# Exploring a minibinder against MmcQ

The target is the MmcQ protein from Lactobacillaceae, or possibly one domain of it. Its binding site consists mostly of loops, with a few strand residues, and mixes aromatic side chains with lysines and other polar groups.

Target sequence: MITIKRETIFQYVADKYQAEPQYLWQKYPTYAVLRHPSNNKWFALMMTVPAENLGLSGDKQVEVMDIKLDPENIELLQNQKGFLPAYHMNKSHWLSIEIDQVDDEQTYKLLDNSFDLTSD

The binder is a helical miniprotein of 69 residues.

Starting sequence: DDDDDENEELRAMLALLSSENEDAKARLQFFEKLNKEDPSDEVKRTIKELKRRIKALEKMIKETAKKIQ

Nothing here comes from experiment: all structures and outcomes are computed predictions.

## 1. Glu20Phe

Is there any binding penalty from Glu20Phe? In the binder's first helix, Glu20 rests against target Trp25, Gln26 and Lys27 and hydrogen-bonds to the Gln26 backbone.

Yes, a large predicted penalty, so the starting design stays. The mutant cannot be placed reliably on the target. Phenylalanine cannot supply that hydrogen bond, and in this sequence its ring apparently fails to compensate.

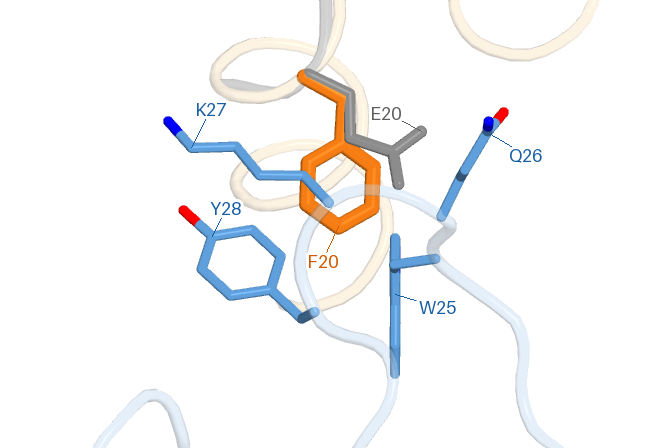
Glu20Phe is overlaid on the earlier pose, with the old side chain gray, the new one orange, and target Trp25, Gln26, Lys27 and Tyr28 blue. These views use one predicted model apiece and draw its polar contacts as dashes; a bond that most other predictions lack is treated as absent in the text.

## 2. Met13Leu and Arg53Pro

What do Met13Leu and Arg53Pro do to affinity? Binder Met13 touches target Leu24 and Trp25, while Arg53, in the binder's second helix, touches target Gln26.

They lower predicted affinity, and neither is kept. No dependable binding arrangement emerges. Proline may disrupt the second helix, but its effect cannot be separated from that of the leucine.

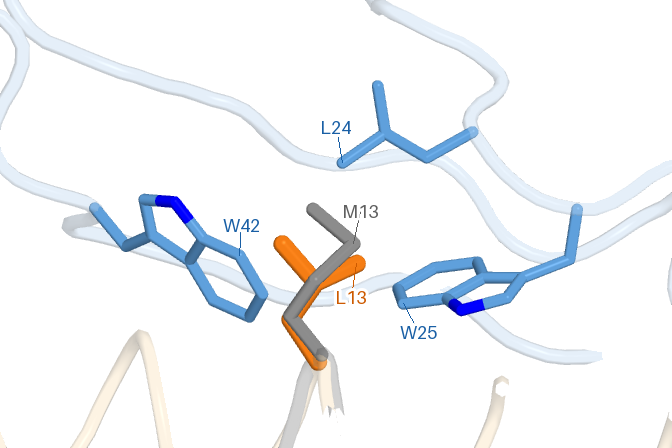
Met13Leu is shown beside target Leu24, Trp25 and Trp42.

## 3. Glu20Met

Is binding tighter or looser after Glu20Met, which replaces the glutamate lying along target Trp25, Gln26 and Lys27?

Looser, the prediction says, and the starting design stays. The binder's placement is uncertain. Like phenylalanine, methionine gives up the hydrogen bond to the target's Gln26 backbone, which may contribute to both setbacks.

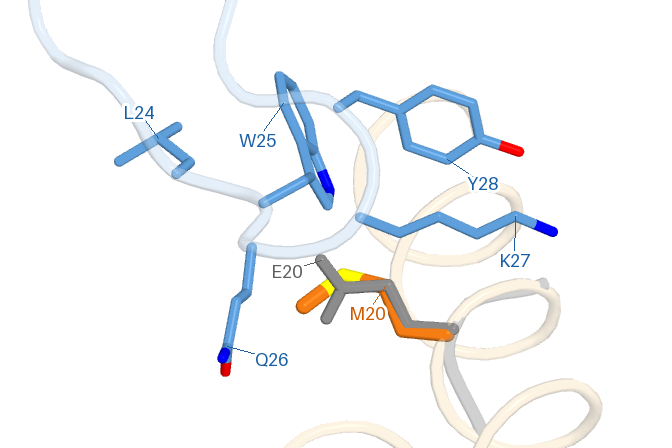
Glu20Met is overlaid on the earlier pose near target Trp25, Gln26, Lys27 and Tyr28.

## 4. Leu16Ile and Glu20Phe

Does pairing Leu16Ile with Glu20Phe leave binding unchanged? Binder Leu16 sits among target Trp25, Tyr28, Tyr31 and His88, while Glu20, one turn along, meets target Trp25, Gln26 and Lys27.

No, predicted binding goes up greatly, and this becomes the best design so far. Ile16 contacts target Trp25, Tyr31, Trp42 and His88, and Phe20 nestles against Trp25, Tyr28 and Tyr31. Binder Glu8 gains a salt bridge to target Lys68 and packing against Trp94 but loses hydrogen bonds to Asn90 and His93. Binder Ala12 reaches target Met89, while binder Asp2 loses its salt bridge to target Lys41.

Since Glu20Phe alone fares badly, the branched isoleucine may seat the helix so that the ring fits the aromatic cluster. Leu16Ile is not tested by itself.

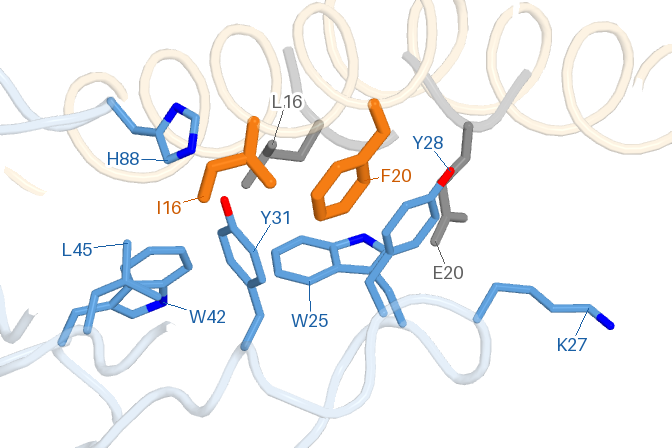
Leu16Ile and Glu20Phe appear among target Trp25, Tyr28, Tyr31, Trp42 and His88.

## 5. Met13Glu

Does Met13Glu make this a better binder? Its Met13 now lies against target Trp25 and Trp42.

No, a much worse one is predicted, so methionine stays. The mutant has no trustworthy docked position. This design may depend on methionine's nonpolar contact with the two rings, which a charged side chain would replace poorly.

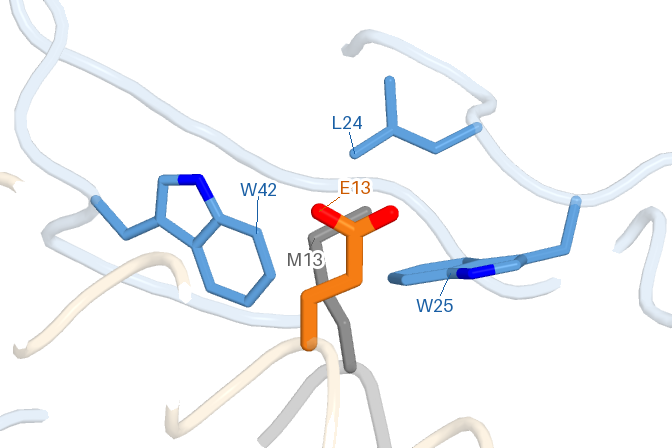
Met13Glu is shown with target Leu24, Trp25 and Trp42.

## 6. Glu9Ala

Does Glu9Ala help the binder hold its target? Binder Glu9 leans on target Trp42 and hydrogen-bonds to its backbone.

No, it is predicted to bind worse, and Glu9 stays. Ala9 makes no consistent contact, and the binder adopts a different pose. The lost hydrogen bond probably helps fix the helix's position.

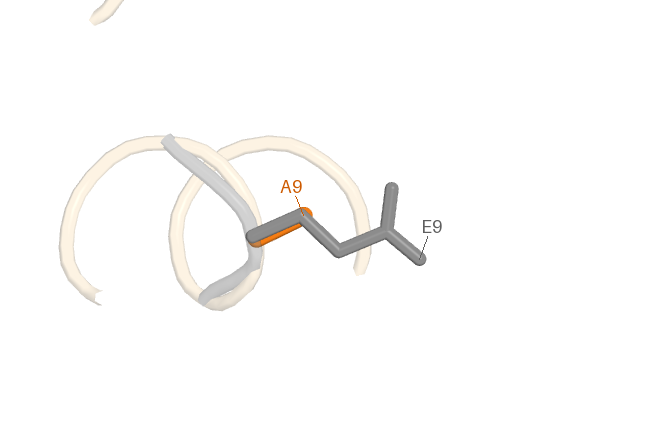
Glu9Ala is shown with the old binder overlaid on the new pose and no target residue near enough to draw.

## 7. Glu8Ala

Does Glu8Ala carry a binding penalty? Binder Glu8 forms a salt bridge with target Lys68 and both touches and hydrogen-bonds to target Trp94.

Yes, a heavy computed penalty, so Glu8 is retained. Ala8 has no stable partner and the binder shifts, losing the bond from its Glu9 to target Trp42 and the contact from its Ala15 to target His88. Glu8 thus seems to steady neighboring turns too.

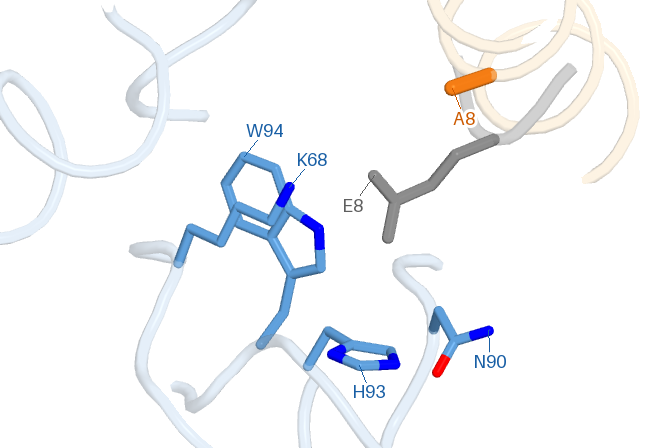
Glu8Ala appears with target Lys68, Asn90, His93 and Trp94.

## 8. Phe20Arg

What happens to affinity with Phe20Arg, which removes the ring lying against target Trp25, Tyr28 and Tyr31?

Predicted affinity falls sharply, and Phe20 stays. No convincing complex results. Arginine likely fills the aromatic patch less well, and it could bring positive charge near target Lys27.

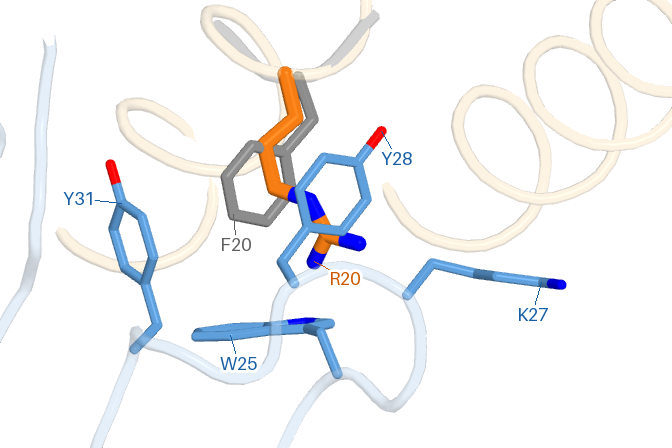
Phe20Arg is overlaid on the earlier pose beside target Trp25, Lys27, Tyr28 and Tyr31.

## 9. Arg53Leu

Tighter or looser binding after Arg53Leu? Binder Arg53 now sits near target Lys27, another positive charge.

Neither, really: predicted binding is about the same, and the substitution is not kept. Leu53 rests against target Lys27 and Tyr28. Trading a possible repulsion for packing sounds helpful, so the contacts do not explain the lack of gain.

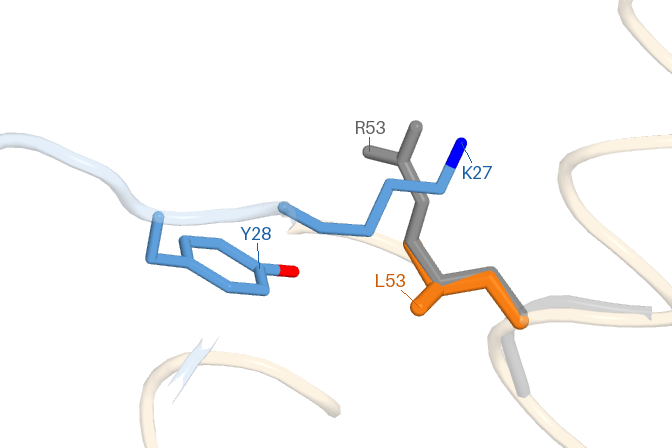
Arg53Leu is shown next to target Lys27 and Tyr28.

## 10. Ala15Gly

Does Ala15Gly leave binding as it is? The methyl group of binder Ala15 touches target His88.

No, modelled binding drops steeply, and glycine is not adopted. Where the mutant sits is unclear. Glycine removes the methyl group and tends to destabilize helices, and either effect could be responsible.

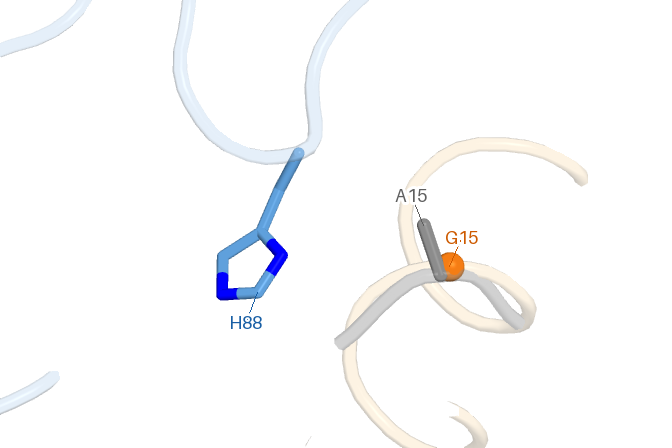
Ala15Gly appears beside target His88.

## 11. Asp5Arg and Glu9Leu

Do Asp5Arg and Glu9Leu make a better binder? Binder Asp5 forms salt bridges with target Lys41 and Lys68, and binder Glu9 hydrogen-bonds to the backbone of target Trp42.

No, a far worse one by prediction, and both are dropped. No reliable pose is found. Arginine could repel the lysines, while leucine cannot make the hydrogen bond, but each one's share of the loss is unknown.

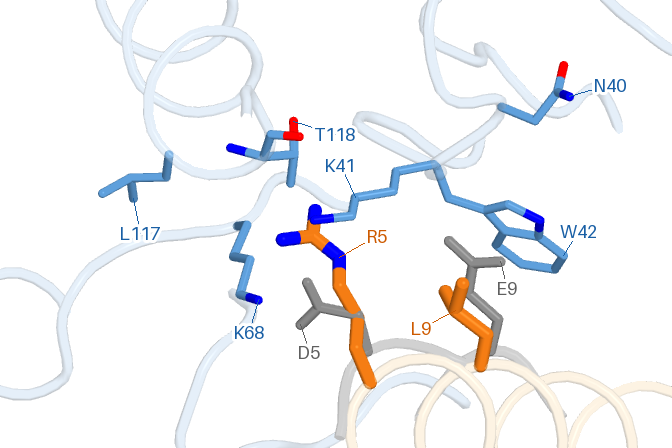
Asp5Arg and Glu9Leu are overlaid on the earlier pose near target Lys41, Trp42 and Lys68.

## 12. Ile16Ser

Does Ile16Ser improve binding? Binder Ile16 is surrounded by target Trp25, Tyr31, Trp42 and His88.

No, the mutant is expected to bind much worse, so Ile16 stays. In a different pose, Ser16 touches and hydrogen-bonds to His88 alone. Serine is probably too small and polar for this aromatic pocket.

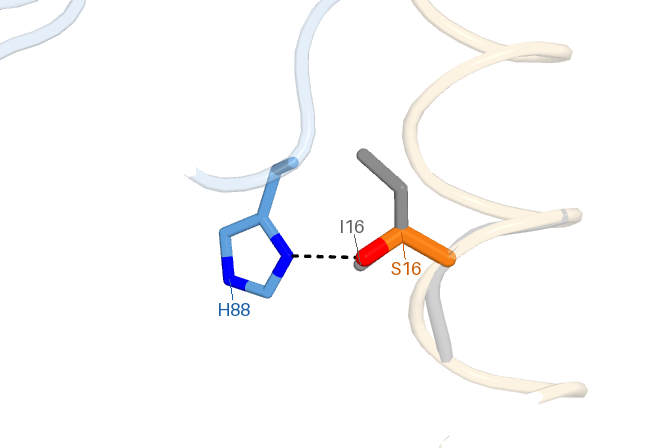
Ile16Ser is shown by target His88, with the old binder overlaid on the new pose.

## 13. Ile16Tyr

Any binding penalty from Ile16Tyr, which puts a ring where isoleucine meets target Trp25, Tyr31, Trp42 and His88?

Yes, a large one is predicted, and tyrosine is rejected. The complex cannot be modelled with confidence. Aromatic surroundings do not guarantee room for another ring, and tyrosine may simply be too bulky.

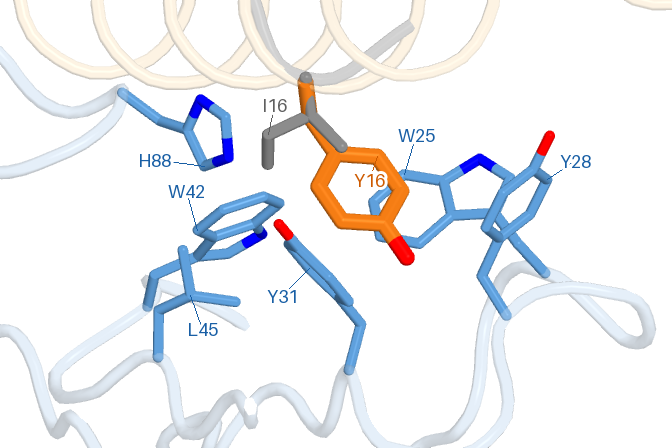
Ile16Tyr is overlaid on the earlier pose among target Trp25, Tyr28, Tyr31, Trp42, Leu45 and His88.

## 14. Ile16Val

What does Ile16Val do to affinity? It trims one carbon from the side chain touching target Trp25, Tyr31, Trp42 and His88.

It lowers computed affinity greatly, so isoleucine remains. The mutant finds no well-defined position. Valine keeps the branching and nonpolar character, which suggests that the pocket also needs isoleucine's full reach.

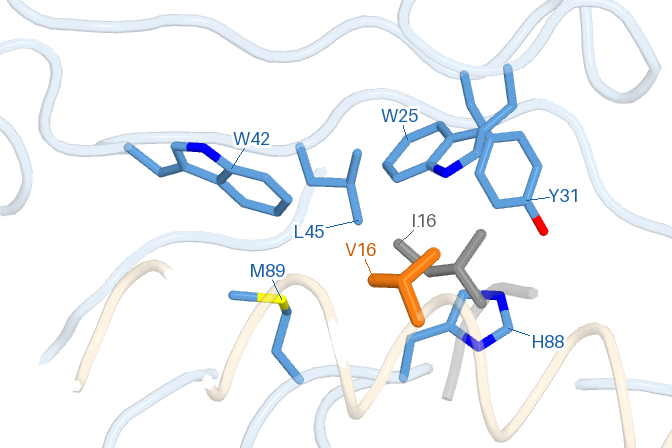
Ile16Val appears with target Trp25, Tyr31, Trp42, Leu45, His88 and Met89.

## 15. Ala15Ser

Is binding tighter or looser after Ala15Ser, which adds a hydroxyl to the small side chain touching target His88?

Tighter, by prediction, and this becomes the best design so far. Ser15 keeps the His88 contact and adds a hydrogen bond to it, the likely source of the gain, since histidine readily pairs with a hydroxyl. Elsewhere, binder Glu8 regains its hydrogen bond to target Asn90 but loses the Lys68 salt bridge, and binder Ile16 no longer touches target Trp42.

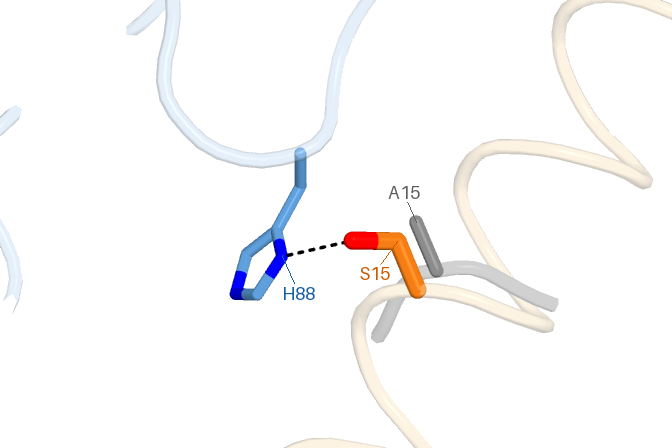
Ala15Ser is shown beside target His88.

## 16. Met13Glu and Arg53Glu

Do Met13Glu and Arg53Glu leave binding unchanged? Binder Met13 contacts target Trp25 and Trp42, and binder Arg53 lies near target Lys27.

Yes, predicted binding is essentially unchanged, and neither is carried forward. Glu13 keeps only the Trp42 contact, while Glu53 hydrogen-bonds to target Tyr28. This pair alone cannot show whether both are neutral or their effects cancel.

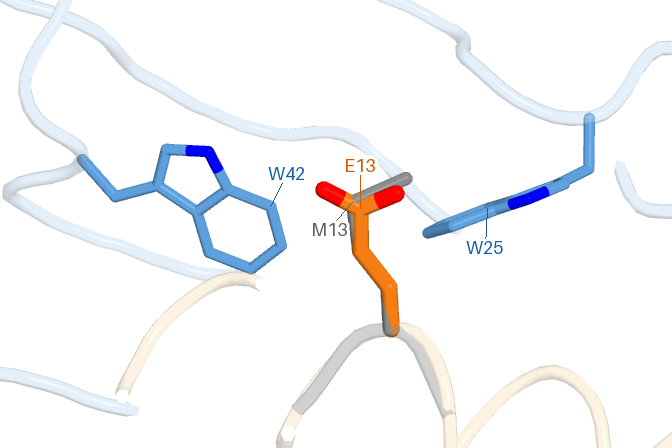
Met13Glu appears with target Trp25 and Trp42.

## 17. Met13Glu

Does Met13Glu alone make the Ser15 design a better binder? Again it replaces the methionine against target Trp25 and Trp42.

No, predicted binding is about the same, and Met13 stays. Glu13 touches Trp42 and evidently needs no help from Glu53. The same substitution is very costly with Ala15, so the hydrogen bond from Ser15 may secure the helix enough to make methionine dispensable.

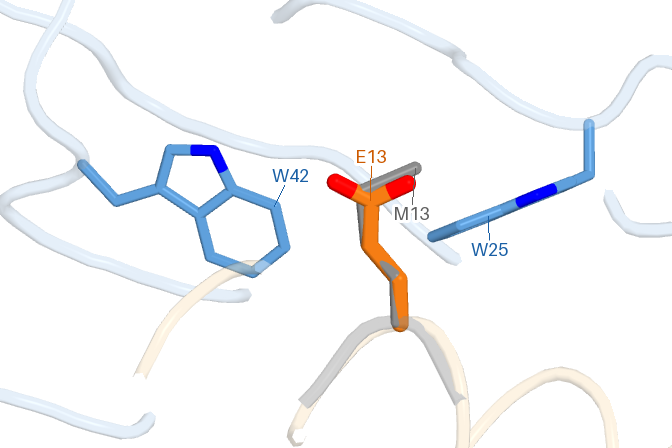
Met13Glu is shown next to target Trp25 and Trp42.

## Which design comes out on top?

Mutant 15 is the overall best, carrying Ala15Ser, Leu16Ile and Glu20Phe. It is predicted to bind far better than the start, with a confidently modelled interface.

Final sequence: DDDDDENEELRAMLSILSSFNEDAKARLQFFEKLNKEDPSDEVKRTIKELKRRIKALEKMIKETAKKIQ

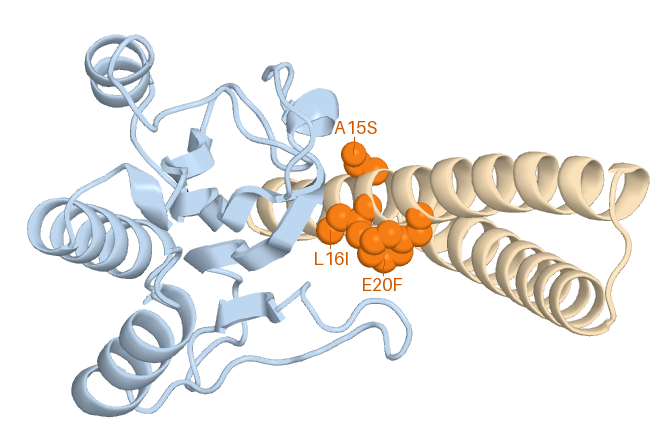
The whole final complex shows the target in pale blue and the binder in pale orange, with side chains that differ from the start as orange spheres.

## What does this target want from a binder?

The predictions favor one helix with a closely fitted nonpolar patch. Binder position 16 calls for isoleucine against target Trp25, Tyr31 and His88. Alongside that isoleucine, position 20 suits phenylalanine against target Trp25, Tyr28 and Tyr31.

They also favor polar anchors on that helix: Ser15 bonding to target His88, Glu8 to Asn90 and Trp94, and Glu9 to the Trp42 backbone. Binder Asp5 pairs with target Lys41 and Lys68, though its contribution is never isolated. Binder position 53 tolerates leucine or glutamate, while position 13 accepts glutamate only in the designs with Ser15.

The predictions argue against smaller or bulkier residues at 16, arginine at 20, glycine at 15, and trimming the glutamates at 8 or 9. Arginine at 5 and proline at 53 are also suspect, although each appears only in a double mutant.